Biochemist: The target is a plasmid stabilization system protein from Methanoregulaceae: MYQIRLSRRAEKDLAAIPREHRIHIEQRLEEFAAHPEARHDVVKVRDSPKVAPRYRMRIGEYRATFFIFRDILLIEIITIGKKKNFDY

The starting nanobody, numbered sequentially along its chain, is: QVQLQESGGGLVQPGGSLRLSCAASGFTFGNHLMYWVRQAPEKGLEWVSTIPIRSDKTYYKDSVKGRFTVSRDNAKNTLYLQMNSLKPEDAAQYYCAKLQIFSSDSRGSRESRGQGTQVTVSS

The predicted pose of the binder on its target:
Amino acid sequence: MYQIRLSRRAEKDLAAIPREHRIHIEQRLEEFAAHPEARHDVVKVRDSPKVAPRYRMRIGEYRATFFIFRDILLIEIITIGKKKNFDY
Amino acid sequence: QVQLQESGGGLVQPGGSLRLSCAASGFTFGNHLMYWVRQAPEKGLEWVSTIPIRSDKTYYKDSVKGRFTVSRDNAKNTLYLQMNSLKPEDAAQYYCAKLQIFSSDSRGSRESRGQGTQVTVSS
């Protein structure tokens, strides 16, 4: 079962989100960490850094970007934001 | 502060049944998925079962499918594991658990667990 770590940026992002939405985001992240084999709205970000691919989860109007470190069963959340804050 | 307390363990013969309970406090129980893990002597921690917030989608380790049933009562802040057709290989300390989302500053706390309850299966 994967563990979830928030980067400093993701901590700030999450703290700025209204509580109801923050709870929903945390629930979706927990479900993914527990059972990544189940159906989730997760895609690999094509233009991610060549040293490590990034992933993105859609959570209602929000997006969470993260790395997956399979060797140590860790998901590191990098950013959490609404679609308009999303970089291409 | 998350508090989890397991109970309902004991000694049973092979083929017997036990129902484990986990009393939860210190967090909004109904907002979190919960899971059971177990540890036998000289073995690592092993995932057993998961129940998401919506109780209609449950997950089981293959070796316990059809024998174990996870359930929850959000009004009572209680997680359950019904264990039927117990085998010697099911003997372990059983823990209920909650994932911990942690910051980059924390020292790697990955989950909250109780003290566990012992399940012994002997002939």

Structural biologist: All the structures and binding changes here are computed predictions, and none has been checked by measurement.

Biochemist: What happens with F102Q in the binder's CDR3? The phenylalanine lies against target I4 and R5, and its backbone hydrogen-bonds to those of I4 and L6.

Structural biologist: It is predicted to stabilize the complex, and this mutant becomes the working design. Glutamine keeps the backbone pairing and touches target Q3 and R5, polar neighbors that may suit an amide better than a ring. Binder S104 gains contacts with target S7 and R8, and its backbone takes over from S103 in hydrogen-bonding to target E11.

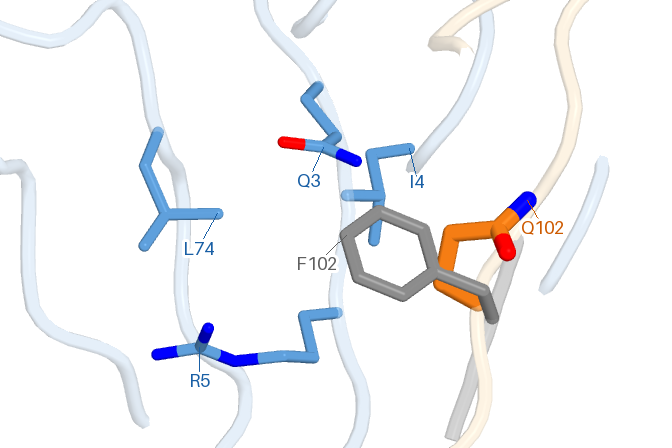
F102Q, with the old side chain in gray, the new one in orange and target Q3, I4, R5 and L74 in blue. Only one of the repeated predictions is pictured each time, with dashes for its possible hydrogen bonds; the description keeps to bonds found in a majority of the models.

Biochemist: Also in CDR3, L99 rests on target M1 and E30. What about L99W?

Structural biologist: That replacement is predicted to destabilize the complex greatly. No reliable binding arrangement emerges, so I can only infer that the indole is too bulky for the space.

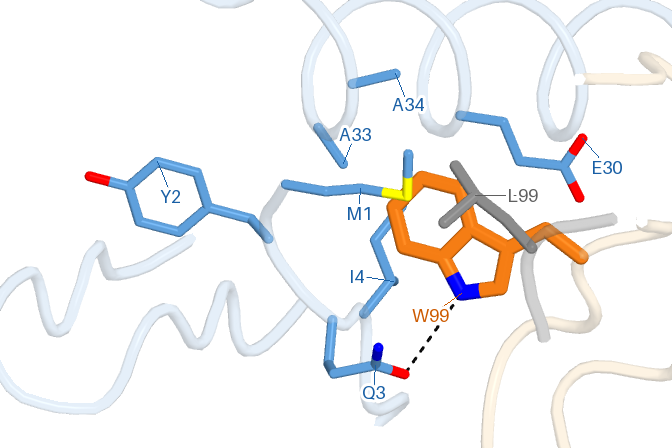
L99W beside target M1, I4, E30 and A34.

Biochemist: In CDR1, L33 meets the target helix at E30, E31 and A34. How does L33Q fare?

Structural biologist: A large destabilization is predicted, and the binder's placement becomes uncertain. Leucine probably covers the alanine and the glutamates' hydrocarbon stems, where a polar amide would be costly to bury.

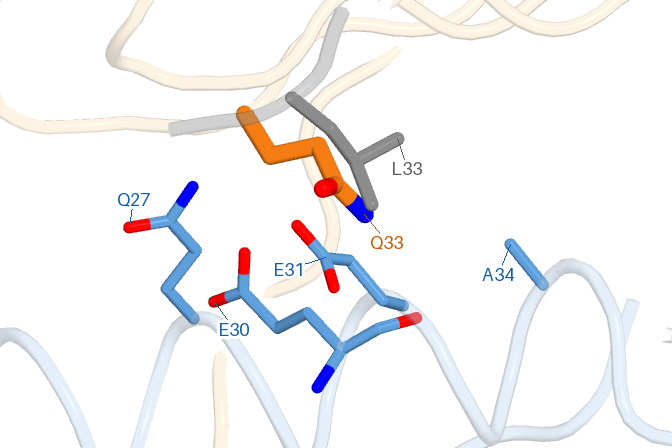
L33Q with target Q27, E30, E31 and A34.

Biochemist: And Y59Q in CDR2, where the tyrosine leans on target H35 and A38?

Structural biologist: The complex is predicted to be far less stable. The new contacts can't be assigned with confidence, but glutamine may lack the broad, flat surface needed against that target loop.

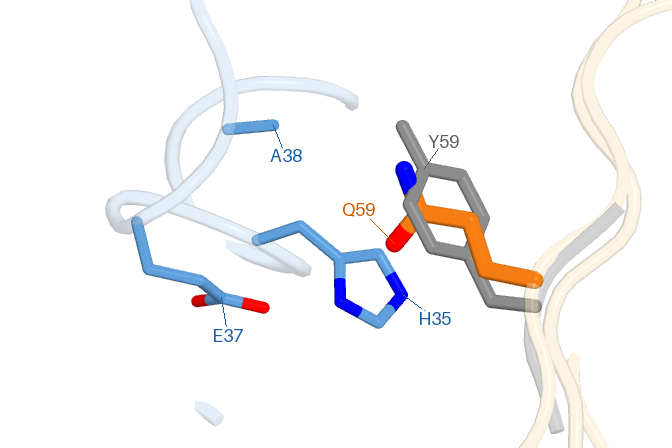
Y59Q near target H35, E37 and A38.

Biochemist: Back at the leucine touching target E30, E31 and A34, what does L33I do?

Structural biologist: It is predicted to destabilize the complex severely, leaving no dependable bound model. Isoleucine is also hydrophobic but branches closer to the backbone, which suggests that shape matters here.

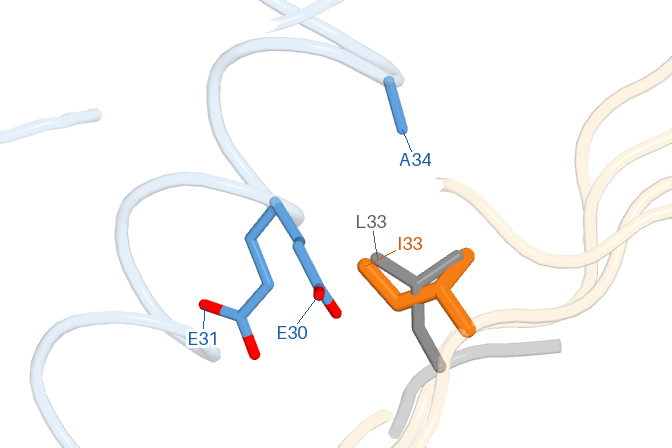
L33I alongside target E30, E31 and A34.

Biochemist: Next door, binder H32 touches target E30 and hydrogen-bonds to it. What about H32F?

Structural biologist: The prediction is a strong destabilization, with no clear docking geometry. A phenyl ring cannot donate a hydrogen bond to the carboxylate, which may be part of the cost.

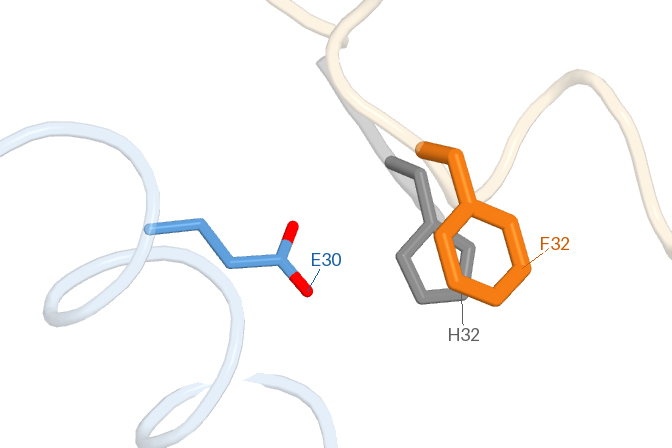
H32F and target E30.

Biochemist: How does L99H compare with the leucine against target M1 and E30?

Structural biologist: It is predicted to destabilize the complex. Histidine keeps both contacts, reaches target I4 and hydrogen-bonds to the backbone of Y2. Elsewhere, binder Y59 gains a hydrogen bond to target E31, but CDR1 loses its bonds to target Q27 and E30. Accommodating the polar ring may shift the binder at CDR1's expense.

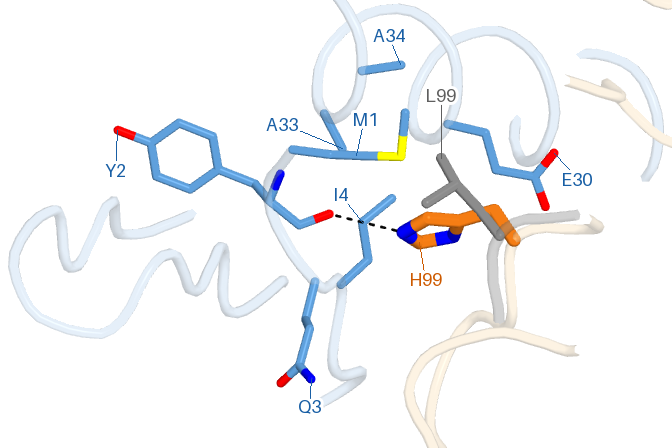
L99H among target M1, Y2, I4 and E30.

Biochemist: N31 in CDR1 contacts target I23, and its backbone hydrogen-bonds to Q27. What follows from N31G?

Structural biologist: A less stable complex is predicted. Glycine only grazes target Q27, and the salt bridge from binder D105 to target R8 also disappears. Removing the side chain sacrifices the I23 contact and probably loosens the loop.

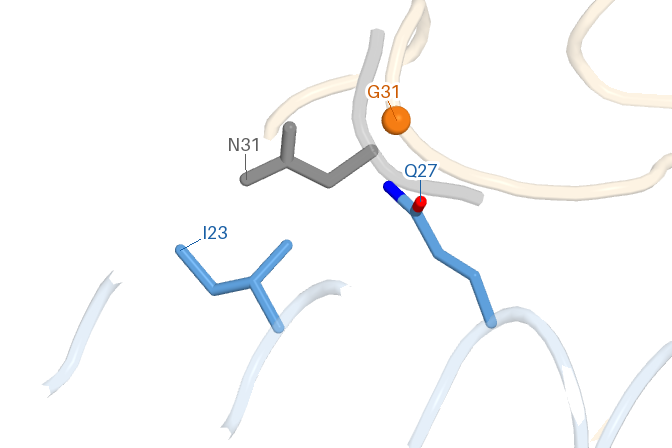
N31G with target I23 and Q27.

Biochemist: What about I53L/Y59R in CDR2? The isoleucine sits on target Q27, and the tyrosine on H35 and A38.

Structural biologist: Together they are predicted to destabilize the complex. Leucine still meets target Q27 and arginine still meets H35, but the A38 contact is gone. That loss may contribute, though the effects of the two replacements can't be separated.

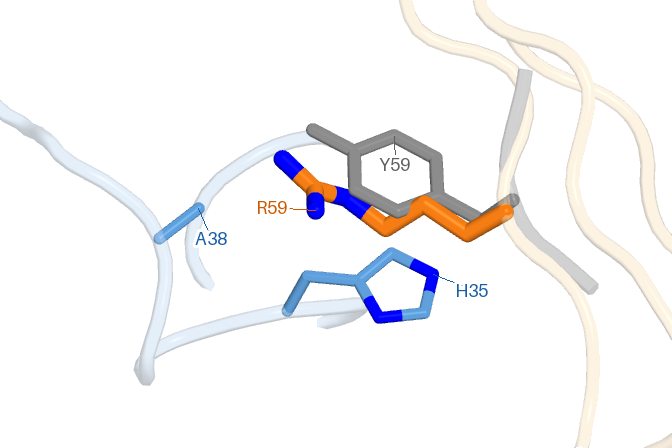
Y59R beside target H35 and A38.

Biochemist: In CDR3, S103 only brushes target R5, L6 and E11. What does S103T do?

Structural biologist: This replacement is predicted to stabilize the complex, so it joins F102Q in the working design. Threonine settles against target L6 and E11, plausibly because its extra methyl fills spare room. That apparently outweighs binder S104 losing its backbone bond to target L6 and its contacts with S7 and R8.

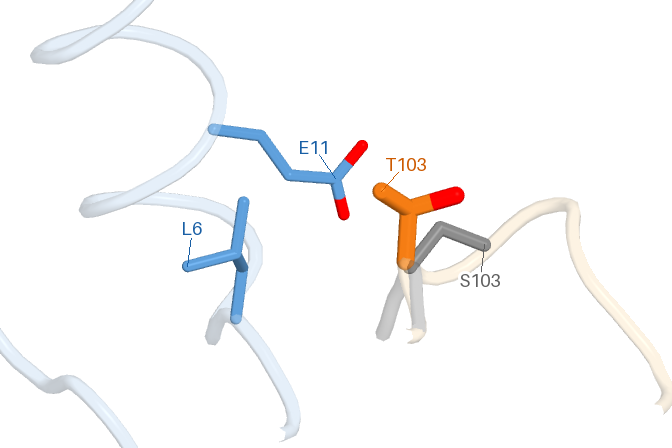
S103T with target L6 and E11.

Biochemist: Farther along CDR3, R110 lies against target Q3. And R110I?

Structural biologist: Predicted stability is essentially unchanged, and the working design keeps arginine. Isoleucine also touches target Q3, so that contact seems not to need a charge. Binder R107 moves against target R5, where added packing may be offset by repulsion between like charges.

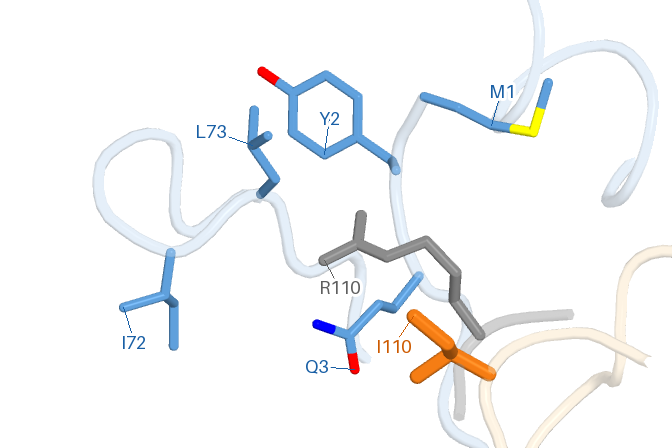
R110I near target M1, Y2, Q3, I72 and L73.

Biochemist: Binder I101 bridges I4 and L6 on the target's strand and E26 on its helix. How does I101L fare?

Structural biologist: It is predicted to destabilize the complex sharply. Leucine retains target I4 and E26 but loses L6. Isoleucine's branching probably fits the groove between strand and helix in a way its isomer cannot.

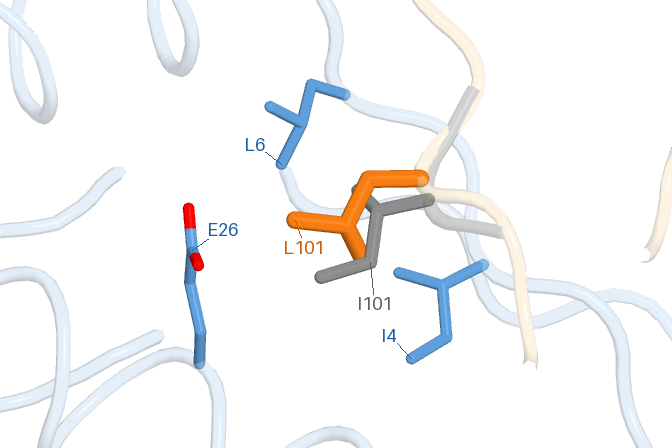
I101L among target I4, L6 and E26.

Biochemist: What about H32Y, at the histidine that hydrogen-bonds to target E30?

Structural biologist: The prediction is a destabilized complex. Tyrosine merely skims target E26 and E30, without the hydrogen bond. Taken with the phenylalanine mutant, this suggests that the smaller histidine places a donor where neither larger ring can.

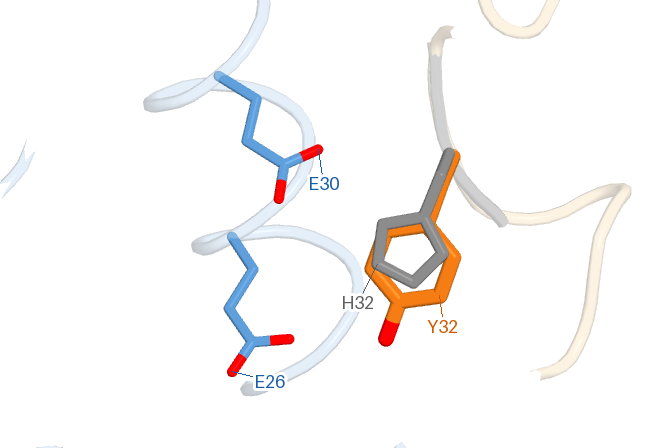
H32Y beside target E26 and E30.

Biochemist: T50 in CDR2 both touches and hydrogen-bonds to target H35. What happens with T50V?

Structural biologist: A major destabilization is predicted, and the binder has no well-defined position. Valine has nearly the same shape but a methyl in place of the hydroxyl, so the hydrogen bond is probably what matters.

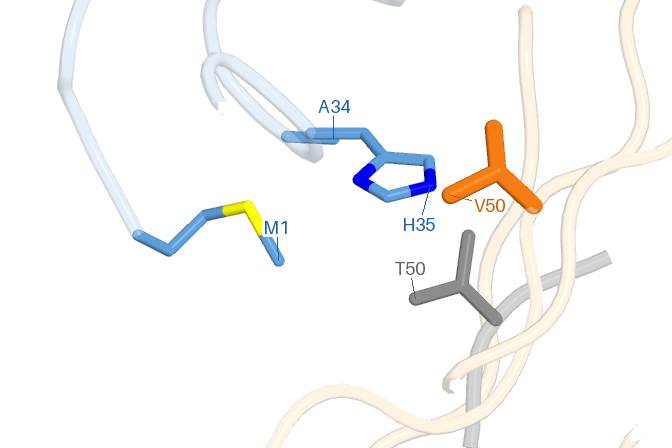
T50V with target M1, A34 and H35.

Biochemist: And R107P/E111D in CDR3? Neither original residue makes lasting contact with the target.

Structural biologist: The pair is predicted to stabilize the complex, and both enter the working design. Proline still has no steady partner, and aspartate just brushes target M1. Binder L33 gains a backbone hydrogen bond to target E30 and binder P52 meets target E31, while binder R110 leaves target Q3. The new residues' own contacts don't explain the gain. A change in loop shape might, but neither replacement can be credited alone.

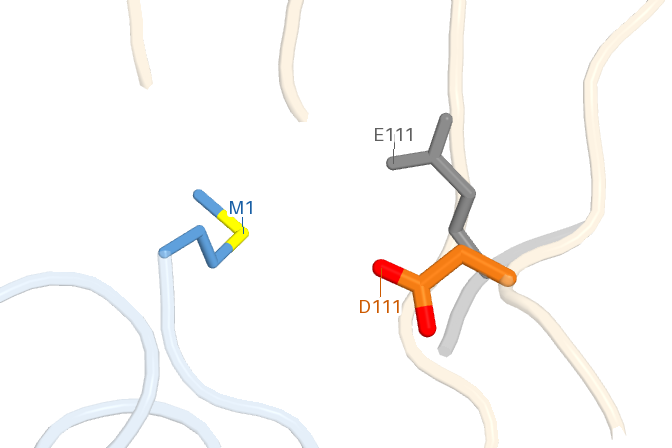
E111D and target M1.

Biochemist: What does L33T/Y35H do in CDR1? The leucine covers target E30, E31 and A34, with that backbone bond to E30, and the tyrosine touches target M1.

Structural biologist: This mutant is predicted to destabilize the complex greatly. Threonine hardly reaches target Q27 and E30, and the new histidine only skims E30 and A34. Binder N31 and H32 lose their hydrogen bonds, although binder W47 gains contact with target A34 and binder D111 bonds to target Q3. The smaller, more polar pair probably leaves CDR1 poorly seated, with each one's share unknown.

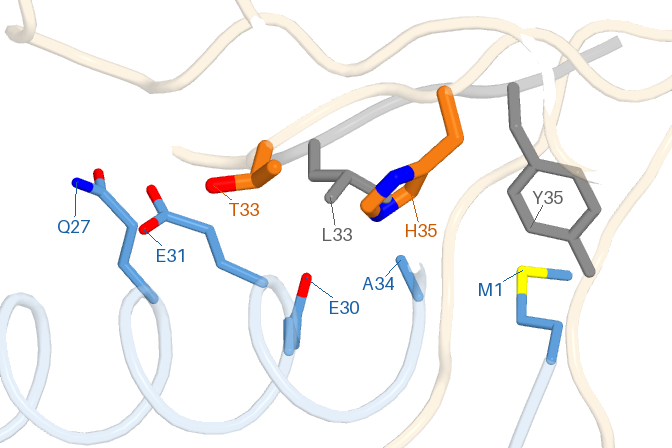
L33T/Y35H with target M1, Q27, E30, E31 and A34.

Biochemist: How about Y59D, at the tyrosine resting on target H35 and A38?

Structural biologist: The complex is predicted to be strongly destabilized. Aspartate touches and hydrogen-bonds to target H35, but loses A38 and sits close to the negatively charged E37. Binder T50 loses its bond to target H35, and binder P52 and L99 lose contact with target E31 and E30, respectively. Charge repulsion and the missing ring are both plausible causes.

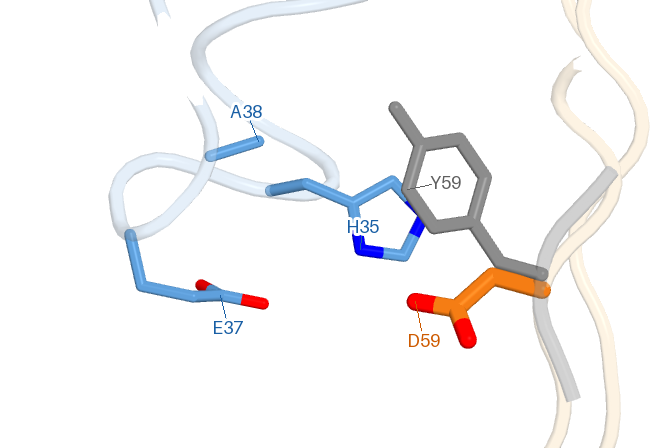
Y59D near target H35, E37 and A38.

Biochemist: Which design ranks highest overall?

Structural biologist: The one carrying F102Q/S103T/R107P/E111D, predicted to form a far more stable complex than the starting nanobody, with a confidently modelled interface: QVQLQESGGGLVQPGGSLRLSCAASGFTFGNHLMYWVRQAPEKGLEWVSTIPIRSDKTYYKDSVKGRFTVSRDNAKNTLYLQMNSLKPEDAAQYYCAKLQIQTSDSPGSRDSRGQGTQVTVSS

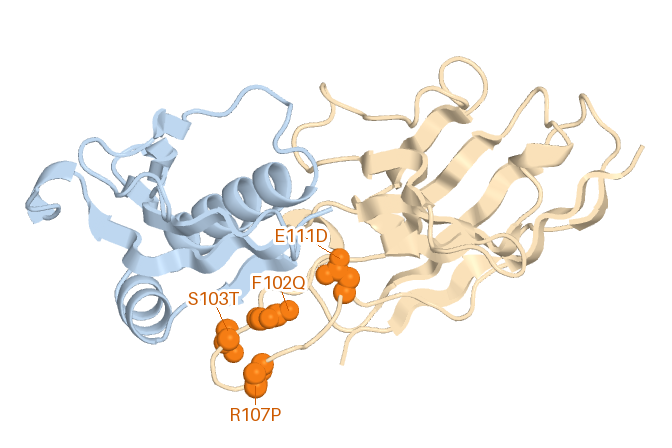
The whole final complex, with the target in pale blue, the binder in pale orange and the side chains that differ from the start as orange spheres.

Biochemist: So what does this target want from a binder?

Structural biologist: Along the target's strand, the predictions favor backbone pairing with I4 and L6 through binder position 102, with glutamine preferred to phenylalanine. They also favor threonine at 103 against target E11, and binder P107 and D111 together despite their scant contact.

The hydrophobic contacts appear to need particular shapes: binder I101 between strand and helix, L99 against target M1 and E30, and binder L33 over target E30, E31 and A34. Around them, the favored polar anchors are binder N31 at target I23 and Q27, binder H32 at target E30, and the hydroxyl of binder T50 at target H35, with the binder's Y59 ring alongside.

The predictions argue against changing the branching at binder 33 or 101, putting polar or oversized groups in place of those leucines, removing the anchoring hydrogen bonds, and bringing a negative charge near target E37.